The site on this YCII-related domain-containing protein poses a problem of mixed chemistry. Acidic and basic side chains lie among small and nonpolar ones, across helices and loops, so a binder has to cover surface without leaving polar groups unpartnered.

Target sequence: MRYIVRFHDRPDTAALRHEVLAAHLAWLEQHRDQVLVAGSLWPEAAERAEGGLWIVEADSEAAIRDWMQTDPFWTCGLRASVEIFRWRKAFPERNVAV

Starting antibody Fv: VH: EVQLQESGPSLVKPSQTLSLTCSVTGDSVTGGSISWIRKFPGNKLEYMGYILEEGIKYYHPSLKSRISITRDTSKNQHYLQLSSVTTEDTATYYCANLLTGYWGEGTLVTVSA VL: DIVLTQSPATLSVTPGDSVSLSCRASQSVMKNLHWYQQKSHESPRLLIKYATTLHSGIPSRFSGSGSGTDFTLSINSVETEDFGMYFCQQRFTDHVTFGGGTKLEIK

Computed backbone of the complex, before any changes:
Amino acid sequence: MRYIVRFHDRPDTAALRHEVLAAHLAWLEQHRDQVLVAGSLWPEAAERAEGGLWIVEADSEAAIRDWMQTDPFWTCGLRASVEIFRWRKAFPERNVAV
Amino acid sequence: EVQLQESGPSLVKPSQTLSLTCSVTGDSVTGGSISWIRKFPGNKLEYMGYILEEGIKYYHPSLKSRISITRDTSKNQHYLQLSSVTTEDTATYYCANLLTGYWGEGTLVTVSA
Amino acid sequence: DIVLTQSPATLSVTPGDSVSLSCRASQSVMKNLHWYQQKSHESPRLLIKYATTLHSGIPSRFSGSGSGTDFTLSINSVETEDFGMYFCQQRFTDHVTFGGGTKLEIK
């Protein structure tokens, strides 16, 4: 089942994010079968990322909350909160490289 | 190995601008993220601010009106400017990469008439 | 700002003693707490990163523990080269702060 995972980051954490980014990317690579797409969210005028977005393949929201806890961005305390939604394509036949 | 070296004048008059350079040398290093820290007489450390590798800056709120941190990536140099100095700005100034733990040797700057 | 309070301010010991230095944060920094040594006329030397991880090249007699608000640096069997100032640092926010330090001195 597909999910959207939306993270909100703590304010004033640009150095922390920079510090941990390499470990986070390595974690994402190790979990590429679950986290199919990952990216940072930048408000239009922002000079810093303020969150993240994943497109995830998982059995349940509870499963996501369990294995995501080992993500360095989570364990370092960068993420203030997380929202998880089931997600479906409006056009199931479209495949877009993102 | 990465090496950091602070340079600039050791004596600055009150109301002038303190200007320091941090030179980064070593194997294929572009400088990375550089922080500025100062140590006052009496061993108190104060974080002044940073510039990240991608150019994002942070300045300590107490210094925000007087501080500028910049870099020249083509020279692997980072710069600190602190305007309107007083005798209370007398300190040893360091540049550091806090991620790698490399610190410069520090440079003592005395603010005196 | 996250205030880091170090105790004691001064610790007098004989070489061979084992010691513990305390750092308390005013709010949780999780494990984003780092320990430095600074001797007179030298740059700070990173000892422990992320509360517990020994930095490369640091002797194994140094160790760190803690999470959240209470942190300890331990030195097992102090050597004469260990005398000097010890600082804790947090980088949990961009408002990086240091503790006031503990002076480790010879008794």

All structures and outcomes here are model predictions, untested by experiment. HC and LC mark the antibody's heavy and light chains, each numbered sequentially, and residues without a chain label belong to the target.

At the start, the heavy chain meets helix residues A14, A15, H18 and E19, along with loop residue R48. The light chain reaches R10, D12 to A15, E19, R48, C76 and G77. The starting design serves as the current lead until a variant outranks it.

Round 1 introduces HC L52->I and HC I56->L, both in CDR-H2. The variant ranks far worse. HC L52 had rested against A14, A15 and H18, and HC I56 against R48, but the variant has no reliable docked structure. Both mutations only move a branch point, so shape may matter at one or both positions.

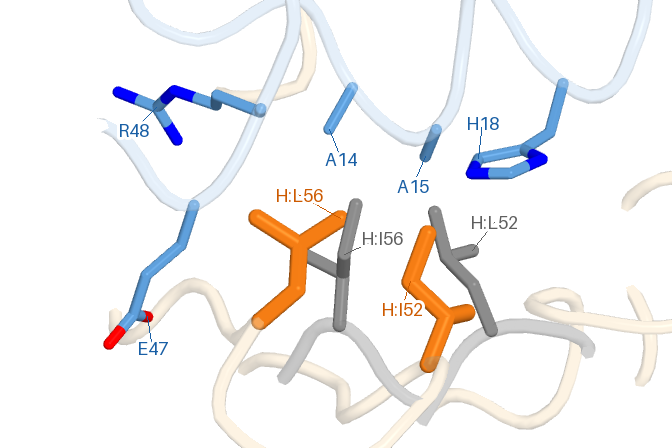
HC L52->I and HC I56->L near A14, A15, H18 and R48, with old side chains gray, new ones orange and target residues blue. Dashes in these pictures mark polar contacts in a single prediction; the text goes by what most predictions agree on, which may be fewer bonds.

Round 2 tries LC R91->H and LC H95->N in CDR-L3, and predicted binding is weaker. The arginine's salt bridge to E19 gives way to a histidine hydrogen bond, with packing on A15 and E19. LC 95 makes no lasting contact in either form. Since histidine is mostly neutral, the lost charge pairing is the likelier cause.

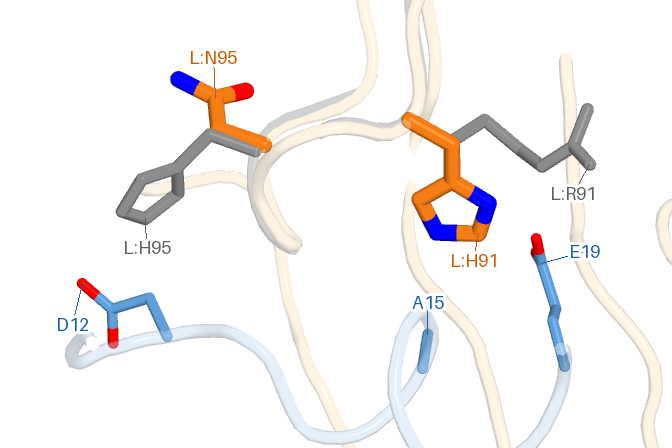
LC R91->H and LC H95->N with D12, A15 and E19.

Round 3 combines HC S33->G in CDR-H1 with LC D94->G in CDR-L3. The predicted effect is strongly negative, and the placement of the Fv becomes uncertain. HC S33 had hydrogen bonded to H18. LC D94 had paired with R48 and bonded to the backbone from D12 to A15. Glycine removes both polar side chains, so their shares of the loss cannot be separated.

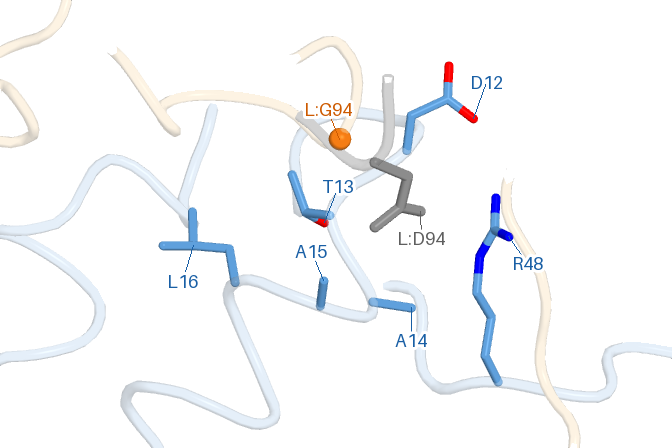
LC D94->G beside D12 to L16 and R48.

With LC M30->N in CDR-L1 and LC F92->L in CDR-L3, round 4 ranks worse. Asparagine only grazes C76 and G77, where methionine had packed. Leucine keeps the phenylalanine's contact with G77 but loses both the packing and the backbone hydrogen bond at R10. The HC S33 bond to H18 and the LC D94 salt bridge also disappear, suggesting a wider shift.

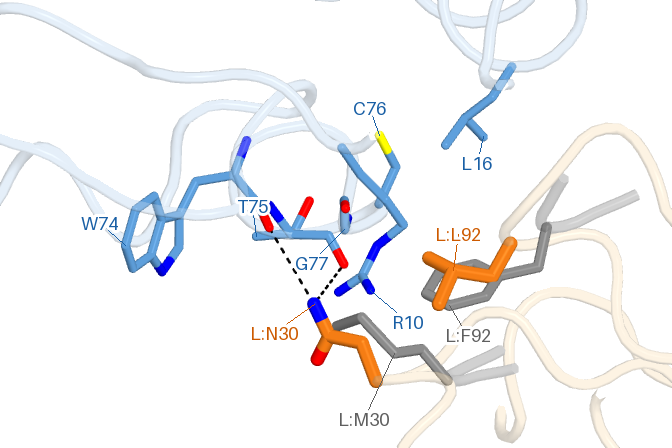
LC M30->N and LC F92->L near R10, C76 and G77.

Round 5 makes the single mutation LC M30->F, and predicted affinity rises. The ring retains C76 and G77 and also reaches R10, plausibly because a flat aromatic face lies well against arginine. LC F92 gains contact with L16 while giving up its backbone bond to R10. This variant becomes the current lead.

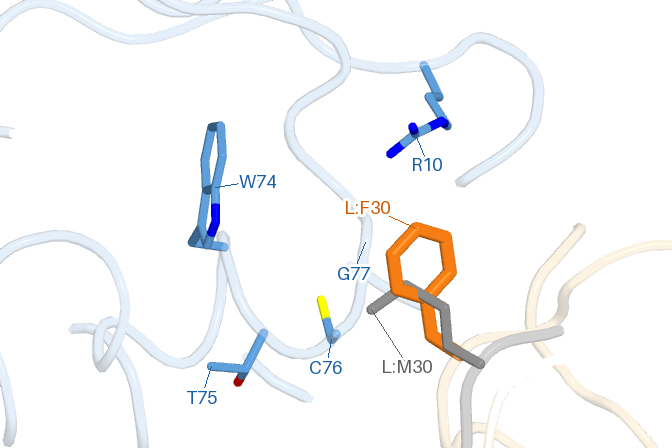
LC M30->F with R10, C76 and G77.

Round 6 brings HC L98->I in CDR-H3 together with LC K31->I and LC N32->V in CDR-L1. Predicted binding is stronger. HC 98 and LC 31, previously without stable contacts, now lie against E19 and T75 respectively. LC V32 exchanges the asparagine's hydrogen bond to the C76 backbone for packing on L16 and C76. Broader nonpolar coverage probably outweighs that bond and another lost between HC E54 and H18, though no one mutation can be credited. All three carry forward.

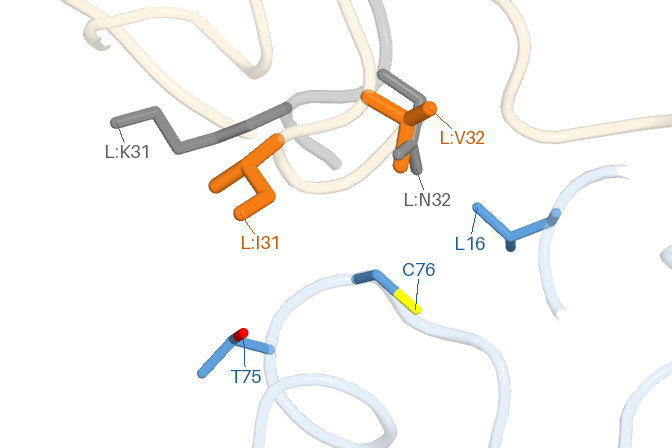
LC K31->I and LC N32->V facing L16, T75 and C76.

In round 7, HC Y50->R in CDR-H2 accompanies LC F30->Y and LC I31->A, and predicted affinity falls sharply. LC Y30 keeps the ring's contacts and adds a hydrogen bond to R10. However, LC A31 no longer reaches T75, arginine makes only glancing contact with A15 where HC Y50 had packed, and heavy-chain packing on H18 and E19 thins. These losses appear to overwhelm any benefit from the new bond.

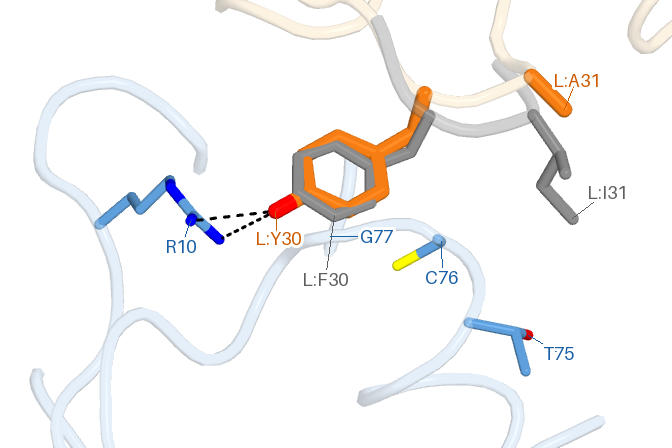
LC F30->Y and LC I31->A near R10, T75, C76 and G77.

Round 8 tests HC I56->L alone. The ranking is essentially unchanged, and the current lead stays. Leucine lies against R48 just as isoleucine does. This points to HC L52->I as the likelier problem in round 1, although the background has changed since then.

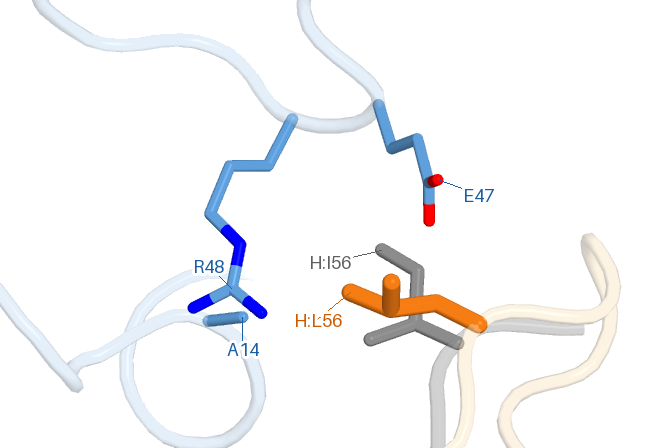
HC I56->L with A14, E47 and R48.

For round 9, HC E54->G in CDR-H2, the predicted effect is negative. The glutamate only brushes H18 in the current lead, and glycine has no persistent contact. So small a change in contacts explains little; extra loop flexibility is one possibility.

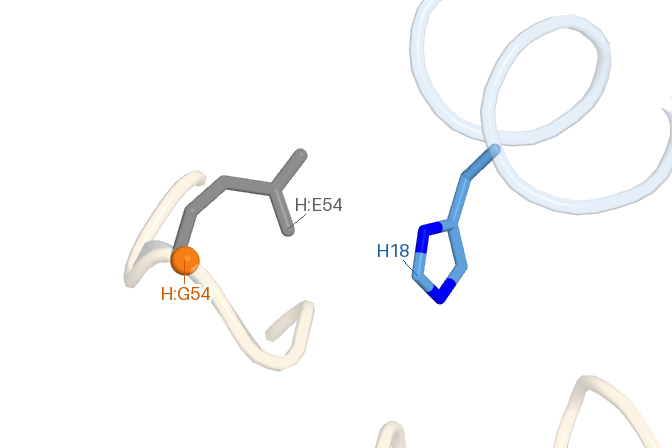
HC E54->G near H18.

Round 10 applies HC S33->R, HC I98->T and LC D94->P. Predicted binding is much weaker, with no dependable model of the complex. Arginine may crowd the serine's place at H18, and threonine offers E19 less packing surface than isoleucine. Proline lacks both the carboxylate and the backbone NH that aspartate can offer the D12 to A15 stretch. Any of these could contribute.

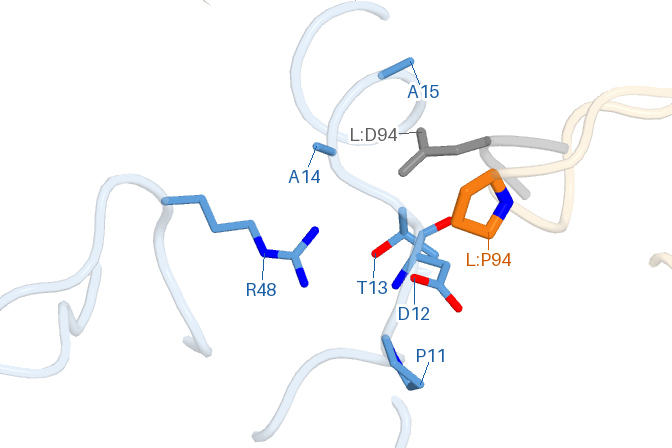
LC D94->P overlaid on the current lead's pose, with P11 to A15 and R48.

Round 11 changes HC E53->W in CDR-H2, HC L99->S in CDR-H3 and LC T93->S in CDR-L3, and ranks worse. HC 53 and LC 93 remain marginal to H18 and D12 respectively. The clearest difference is at HC 99, where leucine had covered H18 and E19 and serine only skims H18. That lost coverage is a plausible cause.

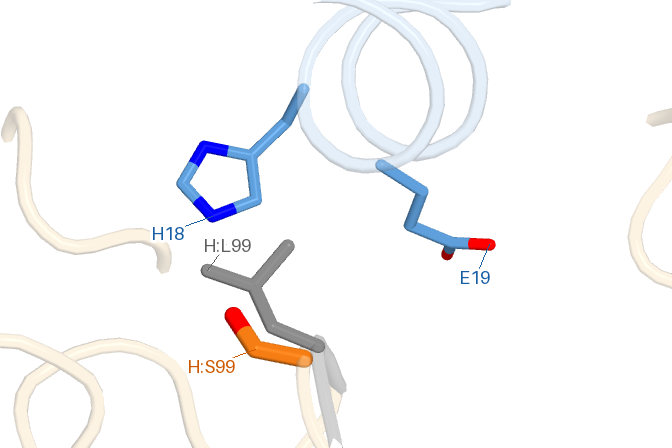
HC L99->S beside H18 and E19.

Round 12 pairs LC F30->N with LC V96->Q in CDR-L3. The predicted effect is positive, and both mutations enter the current lead. Asparagine keeps only C76 from the ring's contacts, while glutamine just reaches A15, where valine had no steady contact. The gain may be indirect: LC F92 recovers its backbone bond to R10, HC Y50 bonds to the A15 backbone, and LC I31 meets C76. LC N30 also appeared in round 4, so its value may depend on its neighbors, or LC Q96 may supply the benefit.

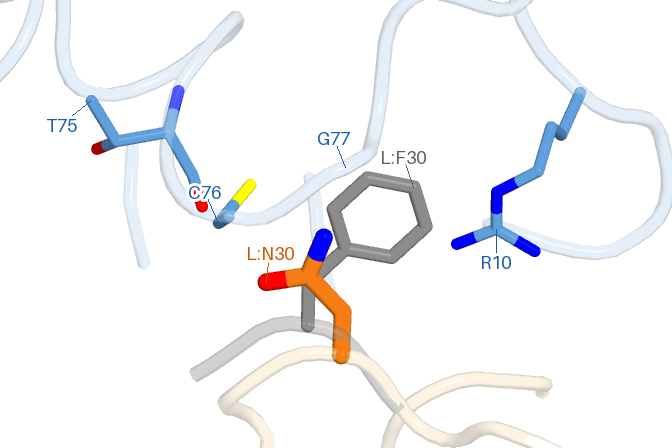
LC F30->N with R10, T75, C76 and G77.

Round 13 combines HC I56->L, LC R91->P and LC D94->T. Predicted affinity falls steeply, and no trustworthy binding mode emerges. The HC mutation was tolerated alone, which implicates the LC pair. These remove the charges that had paired with E19 and R48, and proline may also distort CDR-L3.

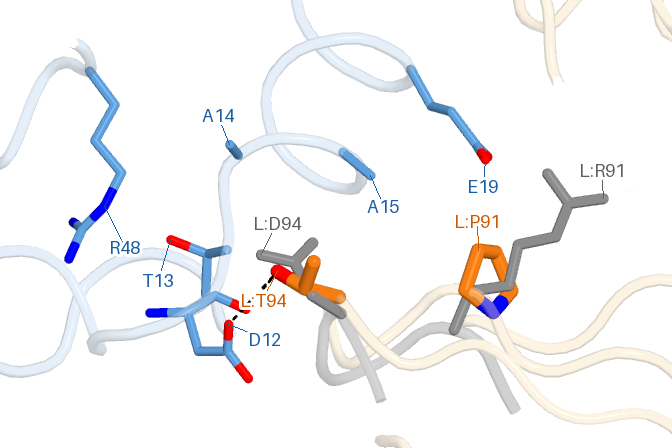
LC R91->P and LC D94->T near D12 to A15, E19 and R48.

Round 14 introduces HC L52->Q, HC I56->Q and LC F92->Q, and the result ranks far worse. HC Q52 stays against H18 and trades packing on A14 for a bond to its backbone. HC Q56 retains only a light touch on R48, and LC Q92 loses the phenylalanine's hold on R10 and G77. Flexible polar amides seem poor substitutes for these nonpolar surfaces.

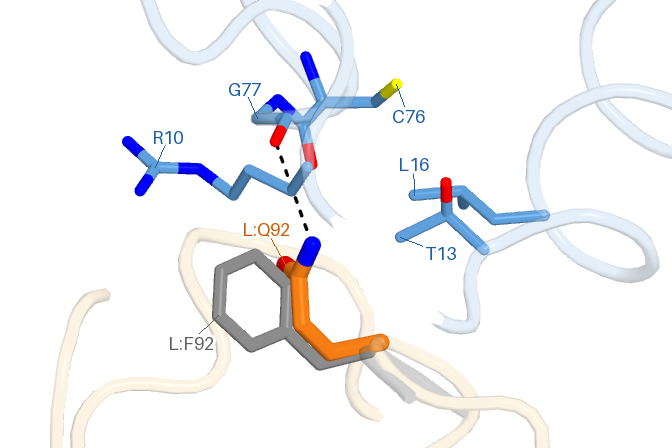
LC F92->Q among R10, T13, L16, C76 and G77.

Predicted binding is weaker in round 15, which makes HC I98->L, HC L99->K and LC F92->L. HC 98 largely withdraws from E19, while lysine preserves the leucine's packing on H18. LC L92 still lies against R10 but loses G77 and the backbone bond. As in round 4, leucine covers only part of the ring's footprint, though neither round isolates it.

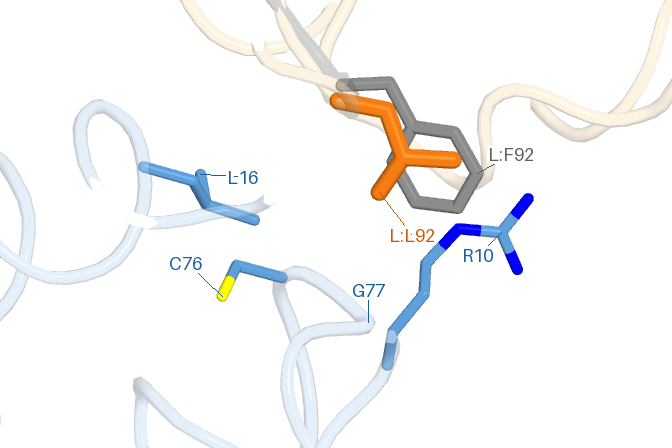
LC F92->L with R10, L16, C76 and G77.

Round 16 tries LC Y50->M in CDR-L2. Predicted affinity holds about level, and the current lead is kept. Tyrosine had bonded to E19 and packed on V20, whereas methionine packs on E19. LC H34 now hydrogen bonds to that glutamate, which may compensate.

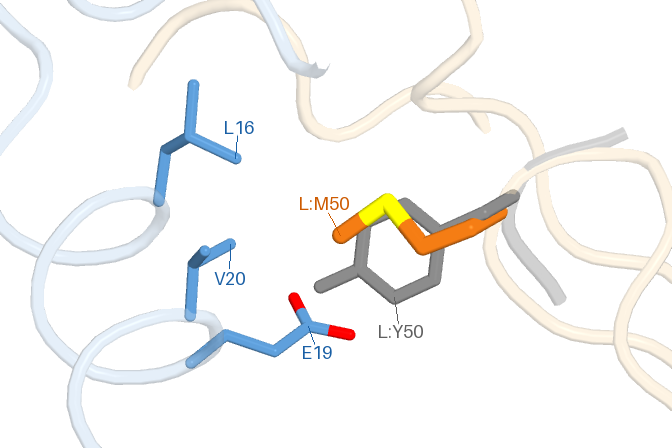
LC Y50->M near L16, E19 and V20.

Round 17 makes LC D94->A alone, with a strongly negative predicted effect. Alanine keeps only the packing on D12. The R48 salt bridge and the backbone bonds from D12 to A15 vanish. The carboxylate probably caps the exposed NH groups at the start of the helix, a benefit that would outweigh its closeness to the like charge of D12. This fits the large losses in variants carrying glycine, proline or threonine here.

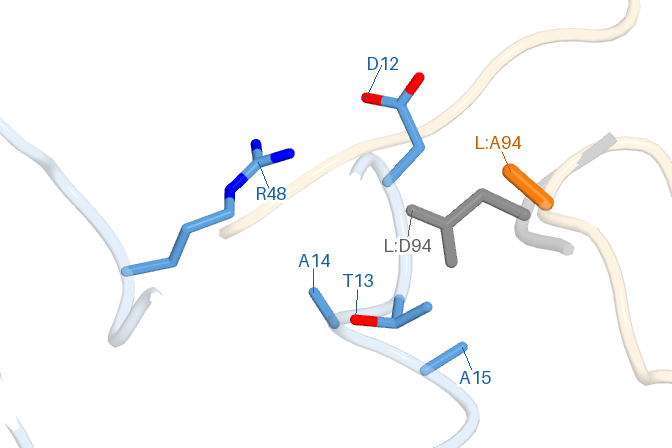
LC D94->A beside D12 to A15 and R48.

The best design overall is the lead from round 12. It ranks far better than the start and has a confidently predicted interface. Its net mutations are HC L98->I, LC M30->N, LC K31->I, LC N32->V and LC V96->Q.

Final sequence: VH: EVQLQESGPSLVKPSQTLSLTCSVTGDSVTGGSISWIRKFPGNKLEYMGYILEEGIKYYHPSLKSRISITRDTSKNQHYLQLSSVTTEDTATYYCANILTGYWGEGTLVTVSA VL: DIVLTQSPATLSVTPGDSVSLSCRASQSVNIVLHWYQQKSHESPRLLIKYATTLHSGIPSRFSGSGSGTDFTLSINSVETEDFGMYFCQQRFTDHQTFGGGTKLEIK

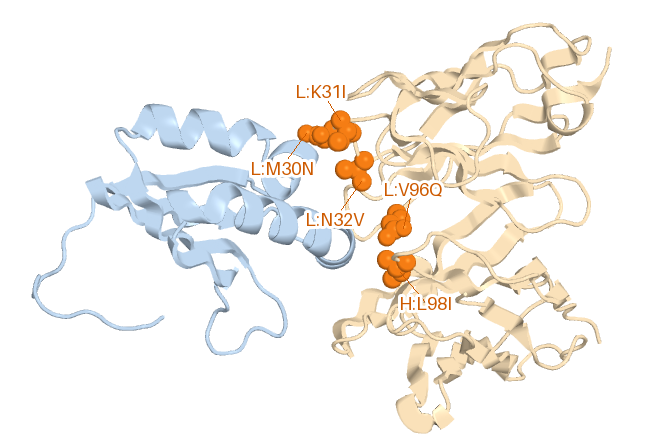
The whole final complex, with the target pale blue, the binder pale orange and side chains that differ from the start as orange spheres.

For this target, the predictions favor charged anchors surrounded by fitted packing. The best-supported anchor is aspartate at LC 94, facing the T13 to A15 backbone and R48. Arginine at LC 91 appears to be the preferred partner for E19. Around them, the favored set has phenylalanine at LC 92 against R10 and G77, and branched nonpolar residues at LC 31 and LC 32 covering C76 and L16. Along the helix it keeps a small hydrogen-bonding serine at HC 33, tyrosine at HC 50, leucine at HC 52 and HC 99, and isoleucine at HC 98. Much of this evidence comes from grouped mutations.

There is more freedom at HC 56 (isoleucine or leucine), LC 50 (tyrosine or methionine) and LC 30 (phenylalanine, or asparagine alongside LC Q96). The predictions argue against removing either anchor charge, placing glycine at HC 54, or trading the packing at HC 52, HC 56 and LC 92 for polar amides, even where a new hydrogen bond appears.